# Designing a nanobody against an ANTAR domain-containing protein

The target is an ANTAR domain-containing protein from Methanothrix, possibly a single domain of it.

Target sequence: MLSSKELEDMGKAIEEIGAAKSCITGDVLKEAKRVVLEKSLDAAEIYAAQLTGTDQNTELMRVLKISRKNNLSPEAVAQLLDKLNVIETGRW

Starting nanobody, numbered sequentially along the chain: QLQLVESGGGLVQAGGSMRLSCAASGSISGWIMGWHRQAPGKQRELVAAIMRGNTKYDDSVKGRFTISRDNTKNTVYLQMNSLKVEDTAVYYCARRHPVRPDLLYWGQGTQVTVSS

The two are predicted to dock like this:
Amino acid sequence: MLSSKELEDMGKAIEEIGAAKSCITGDVLKEAKRVVLEKSLDAAEIYAAQLTGTDQNTELMRVLKISRKNNLSPEAVAQLLDKLNVIETGRW
Amino acid sequence: QLQLVESGGGLVQAGGSMRLSCAASGSISGWIMGWHRQAPGKQRELVAAIMRGNTKYDDSVKGRFTISRDNTKNTVYLQMNSLKVEDTAVYYCARRHPVRPDLLYWGQGTQVTVSS
Repeated sequence: MLSSKELEDMGKAIEEIGAAKSCITGDVLKEAKRVVLEKSLDAAEIYAAQLTGTDQNTELMRVLKISRKNNLSPEAVAQLLDKLNVIETGRW
Repeated sequence: QLQLVESGGGLVQAGGSMRLSCAASGSISGWIMGWHRQAPGKQRELVAAIMRGNTKYDDSVKGRFTISRDNTKNTVYLQMNSLKVEDTAVYYCARRHPVRPDLLYWGQGTQVTVSS
């Protein structure tokens, strides 16, 4: 269960990420979530860097770096990635 | 825990304007903030919501009401113009976490009464 501080930090990360980042596919988000939970945020950044030839690597890397900047736990990052497309498409 | 306090309600004549405020006890950055209203004998319904730079409005208030926020003051506003008698209701501020939508918090409400 995420603490009140973690929920607020996720909110700050969501605010900083900004709008219209729907270029990351659901499959990539699912794999990034798995890597964060099973390995680490560092491993997820390596995964993002290996997404060659797409805007996905740039956007996923940006989301992960903002998450690190806001001190999000692996669990918080995983939940953020799980909802990212819902947030960005306005289906909230 | 997270508290929401509404203010600014009262009595206003039809055609008039009123601004509601909702002060949050913690950061609202990245949260979905909203105004709902409940008229006597009716269910509570969404009026307007804001998340970052995106806004949503009920069709009945679009063009007349404007939701806005100030993250530095952790405050959300509802500017209500061209008020109609049917806008009479208790107005509630709400906050919902976009990643945890089960986390929904309500204010105590403020009465808005529009007289003809």

All structures and outcomes here come from comparing computed predictions, and none has been measured.

## The CDR loops against the target's helices

How does predicted affinity change when the starting nanobody receives M51->F, N54->R and P98->L?

It falls sharply, so the starting design remains the current lead. F51 and L98 touch more of the target's hydrophobic surface, including I14, and R54 forms a salt bridge to target E88. However, binder R52 loses its own bridge to E88, and CDR1 loses packing against target E8 and K12. These losses may outweigh the gains.

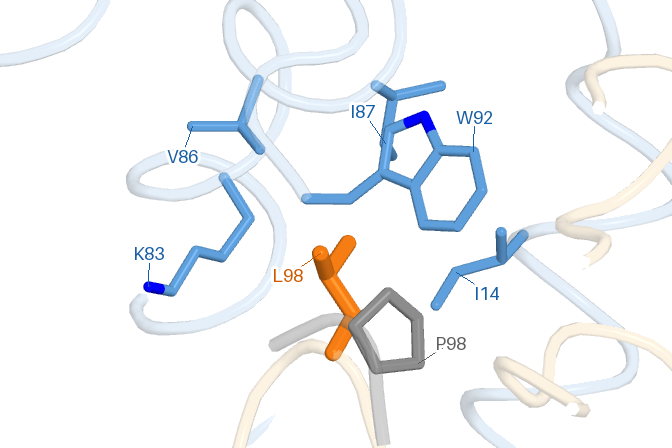
P98->L beside target I14, K83, I87 and W92, with the old side chain gray, the new one orange and the target blue. The close-ups each come from a single predicted structure, whose polar contacts are dashed; the text follows the consensus of the predictions, so the two can differ.

Are G26->Q and H97->Y together a help, a hindrance, or neither?

A large hindrance, by prediction. In the current lead, H97 hydrogen-bonds to the backbone of target L7 and rests against L7 and M10, while binder G26 only grazes target E8. Tyrosine may fit histidine's place poorly, but the variant has no reliable modelled position to confirm this.

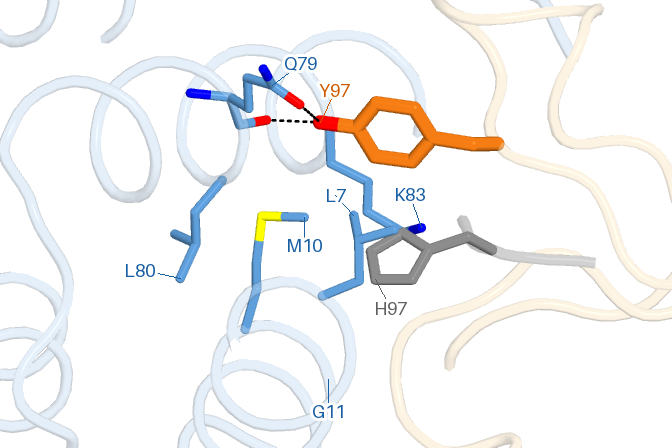
H97->Y with target L7, M10 and G11.

Does pairing G26->R with V99->L improve binding?

No, it makes predicted binding much worse, and the nanobody cannot be placed with confidence. V99, in CDR3, nestles among target M10, Q79, L80 and K83. Leucine could crowd this space between helices, though the edit at 26 may also contribute.

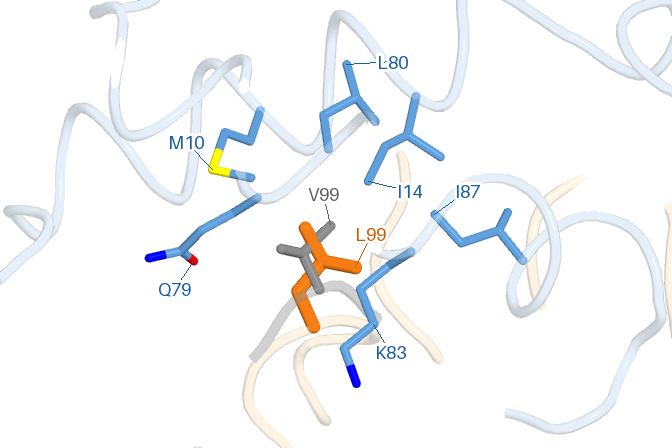
V99->L among target M10, Q79, L80 and K83.

What happens to predicted affinity with G26->P, S27->G and R52->K?

It drops steeply, leaving no dependable complex. Binder S27 had rested against target E8. R52, in CDR2, had hydrogen-bonded to the backbones of target I14 and G18 while pairing with E88. Lysine keeps the charge but lacks arginine's broad array of hydrogen-bond donors, which is one plausible cause.

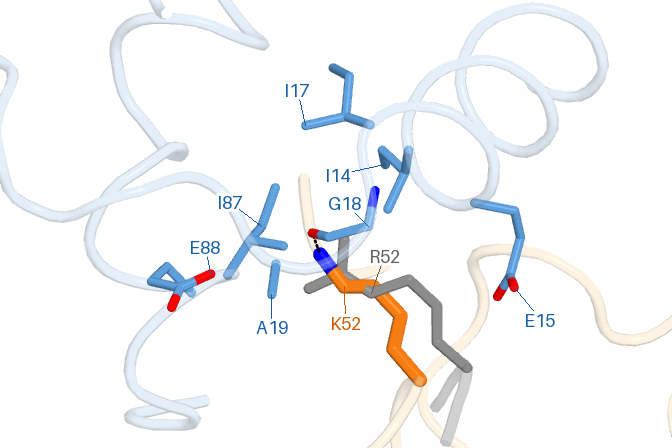
R52->K near target I14, E15, G18 and E88.

What is your verdict on M51->Y, R52->A and V99->L?

They are a major hindrance to predicted binding. Alanine cannot reproduce R52's polar contacts, and the other edits enlarge side chains already touching the target. The modelled placement is too uncertain to separate these effects.

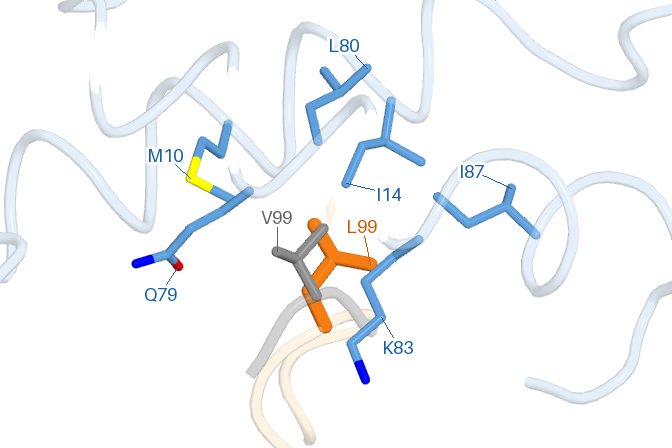
V99->L with target M10, I14, L80 and I87.

## Around target W92

Does K56->N alone improve binding?

No, predicted binding is far weaker. K56, in CDR2, hydrogen-bonds to the backbones of target G90 and W92 and lies against W92, whereas the shorter asparagine hardly reaches this loop. Target W92 leaves binder M51 for binder H36, L46 and A94, and CDR1 loses some packing. The new contacts apparently fail to compensate.

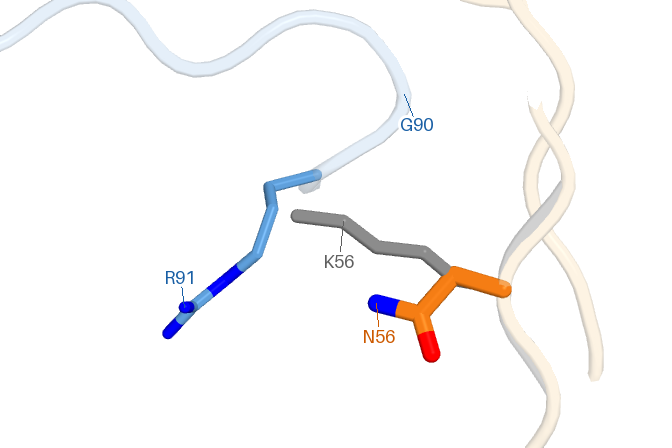
K56->N near target G90 and R91, with the old binder overlaid on the new pose.

How does predicted affinity respond to M51->F, K56->N and L103->Y together?

It rises, and this design becomes the current lead. F51 lies against target I14, I87 and G90. Y103, in CDR3, keeps the contact with target L7 and adds a hydrogen bond to the backbone of target L2. N56 has no steady partner, and target W92 again meets binder H36, L46 and A94. Since K56->N alone does badly, one or both aromatic edits probably make this arrangement favorable.

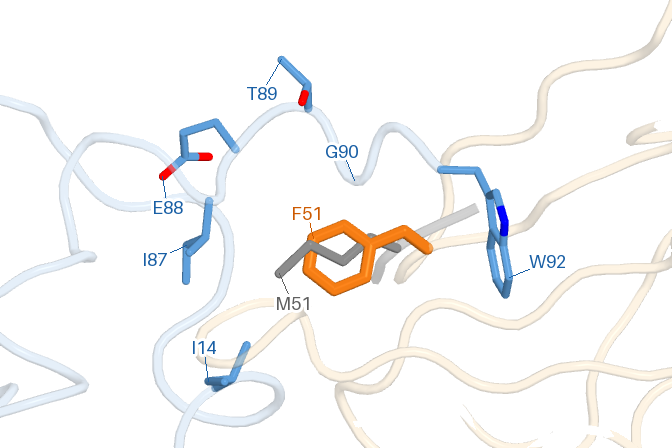
M51->F beside target I14, I87, G90 and W92.

## CDR1 and CDR3 along the helical face

Is G30->Q a help, a hindrance, or neither?

A strong hindrance in the prediction. G30, in CDR1, hydrogen-bonds through its backbone to target E15. Glutamine also bonds to E15 and touches target G11 and K12, but binder S27 and S29 lose packing, and binder R52 loses its bond to target I14. A side chain here seems to disturb the loop's close fit to the helix.

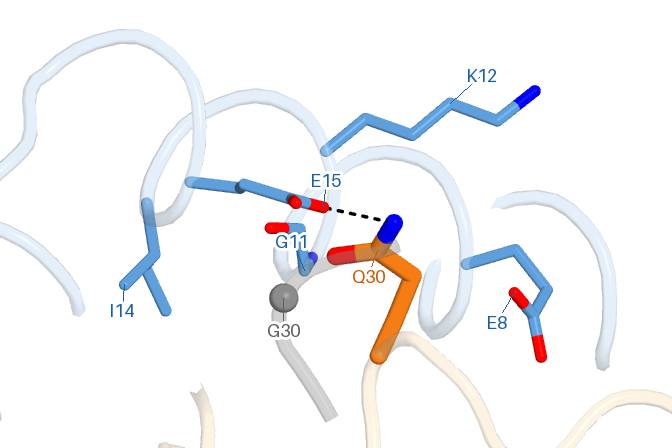
G30->Q with target G11, K12 and E15.

Do S27->Y and H97->V improve binding?

No, they make predicted binding far worse, with no trustworthy structure to inspect. In the current lead, S27 touches target E8 and bonds to it through its backbone, while H97 bonds to target L7. Valine's side chain cannot hydrogen-bond, and tyrosine adds considerable bulk, so either edit could be responsible.

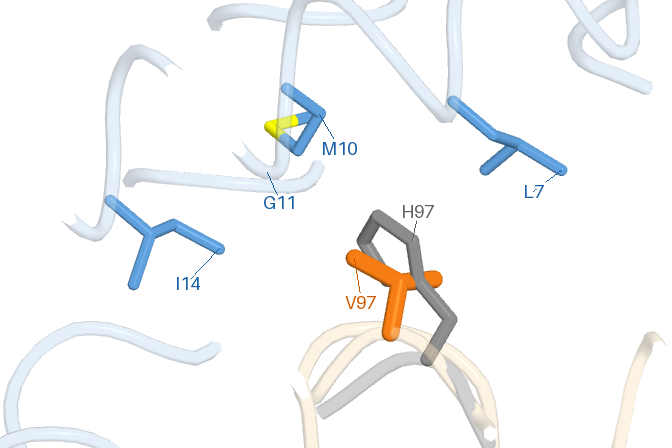
H97->V beside target L7, M10, G11 and I14.

What change in predicted affinity follows R100->V?

It falls a long way. R100, in CDR3, lies along target Q79 and hydrogen-bonds to it, whereas valine only brushes target L2, L7 and Q79. Contacts around target W92 also rearrange. Valine is probably too short to engage this patch.

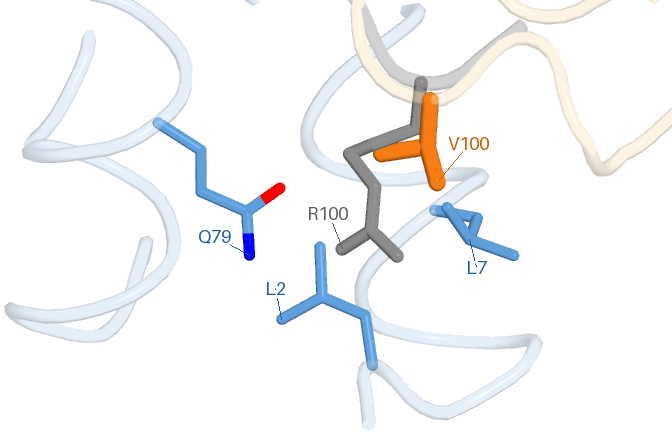
R100->V near target L2, L7 and Q79.

How would you judge P98->V?

It is a hindrance to predicted binding, though milder than the preceding round's. P98 sits against target I14, which valine scarcely touches. The hydrogen bonds from binder G30 to target E15 and binder R100 to target Q79 also disappear. Proline's rigid ring may help hold CDR3 in shape.

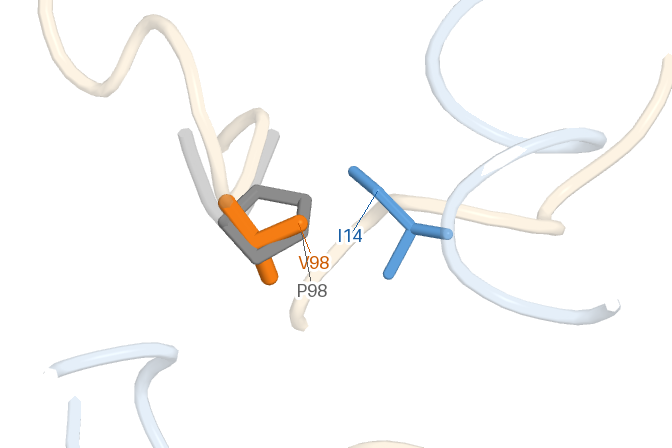
P98->V beside target I14.

Does the combination of G30->E, I32->S and V99->S improve binding?

No, predicted binding is much poorer, and no convincing complex emerges. The serines remove hydrophobic bulk where I32 meets target G90 and W92 and where V99 sits between the helices. Glutamate puts a negative charge near target E15. Each is a plausible cost, but none is isolated.

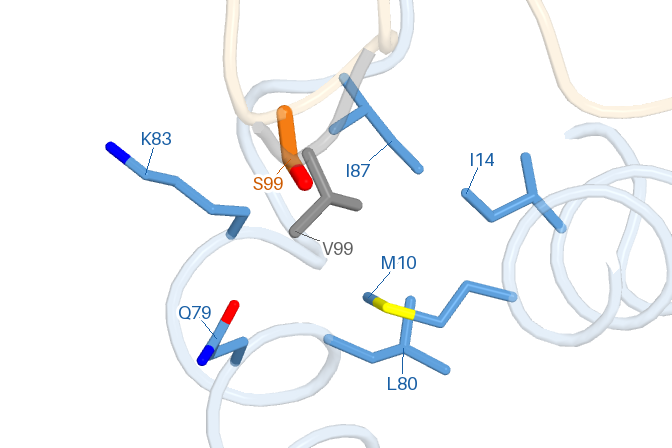
V99->S among target M10, I14, L80 and K83, with the variant overlaid on the earlier design's pose.

What does H97->V alone do to predicted affinity?

It lowers it greatly. Valine still touches target L7 and M10 but loses the hydrogen bond to L7's backbone. Binder S27, S29 and G30 also lose contacts, although binder W31 gains some. Hydrophobic contact alone appears insufficient at 97, and this edit could account for the earlier loss alongside S27->Y.

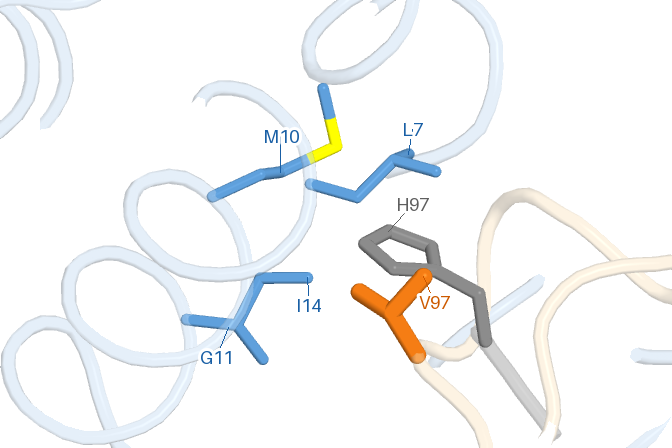
H97->V with target L7, M10, G11 and I14.

## The target loops flanking the helices

Would you call I32->Y a help, a hindrance, or neither?

A help to predicted binding, and it joins the current lead. Isoleucine touches target G90 and W92. Tyrosine keeps both, extends to target E88 and R91, and hydrogen-bonds to E88's backbone. Binder Q1 also gains contact with target S4. A broad ring tipped with a hydroxyl seems well suited to a loop with accessible backbone.

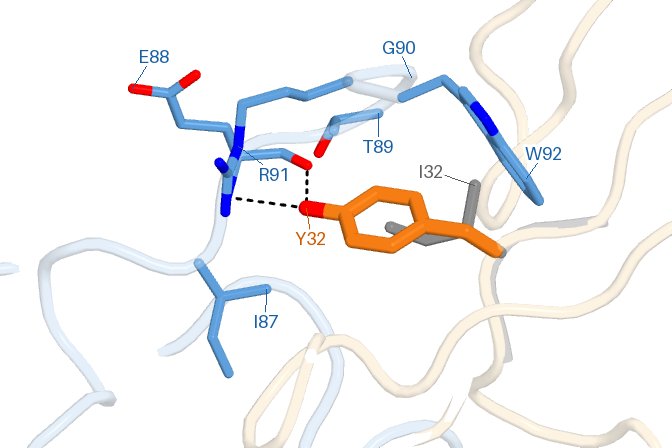
I32->Y beside target E88, G90, R91 and W92.

Do R100->Y and L104->E improve binding?

Yes, predicted binding improves, and both edits enter the current lead. Y100 gives up arginine's hydrogen bond to target Q79 but spreads across target L2, L7, M10 and Q79. E104 largely loses leucine's contact with target W92, while binder Y32 gains a bond to the backbone of target I87. Tyrosine's coverage of a mostly hydrophobic patch is an attractive explanation, but neither edit is tested alone.

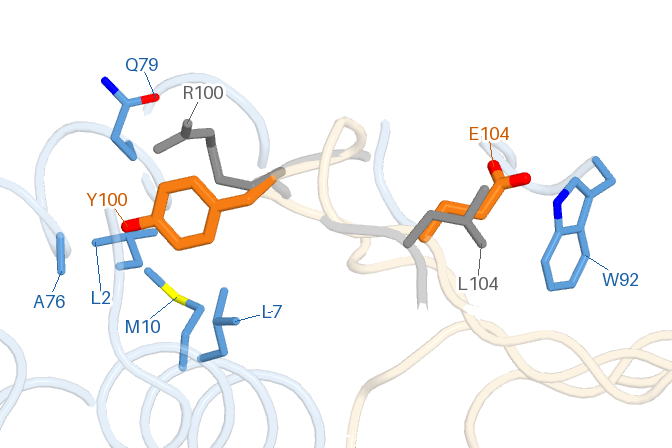
R100->Y and L104->E with target L2, L7, M10, Q79 and W92.

How does predicted affinity move with R52->W and Y100->V?

It falls heavily, and the current lead stands. Tryptophan touches target E15, G18 and A19 but lacks arginine's bonds to the target backbone and its salt bridge to target E88. Valine at 100 again makes only glancing contact. Both losses probably matter.

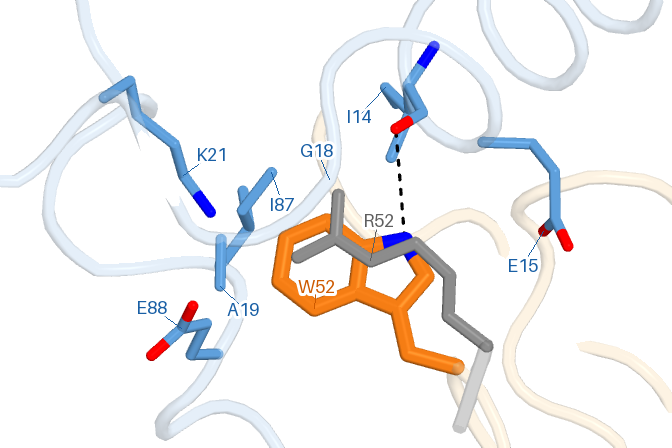
R52->W near target E15, G18, A19 and E88.

## The whole interface

The best design overall carries I32->Y, M51->F, K56->N, R100->Y, L103->Y and L104->E. Its interface is confidently modelled, and it is predicted to bind far better than the starting nanobody.

Final sequence: QLQLVESGGGLVQAGGSMRLSCAASGSISGWYMGWHRQAPGKQRELVAAIFRGNTNYDDSVKGRFTISRDNTKNTVYLQMNSLKVEDTAVYYCARRHPVYPDYEYWGQGTQVTVSS

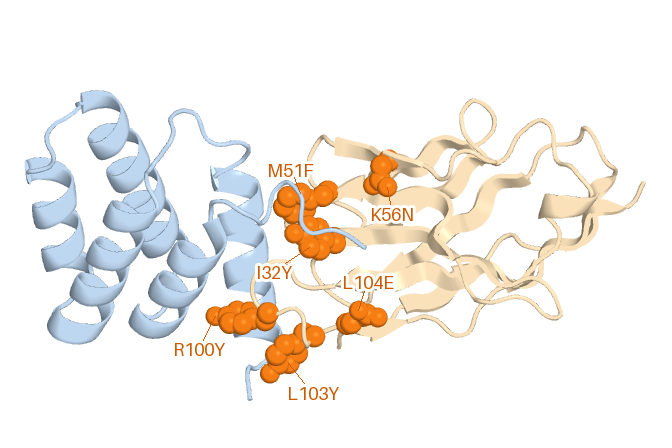
The whole final complex, with the target pale blue, the binder pale orange and side chains that differ from the start as orange spheres.

Along the target's helices, the predictions favor preserving a close fit. The binder does best with glycine at 30 beside target E15, a hydrogen-bonding histidine at 97 beside target L7, and proline at 98 against target I14. A compact valine at 99 and an arginine at 52, linking target I14, G18 and E88, also look important, although both are only changed alongside other edits.

Around that core, the predictions favor aromatic side chains: binder Y32 along the target loop from I87 to W92, F51 against target I14 and I87, and Y100 and Y103 over target L2 and L7. Of these, only Y32 shows its benefit as a single edit. Target W92 is accommodated by binder H36, L46, A94 and R96.

The predictions argue against adding bulk at binder position 30, placing valine at 97, 98 or 100, and shortening K56 to asparagine without the accompanying aromatic edits. Extra local contact is no guarantee of improvement, particularly when it comes with a looser fit between CDR1 and the target's helix.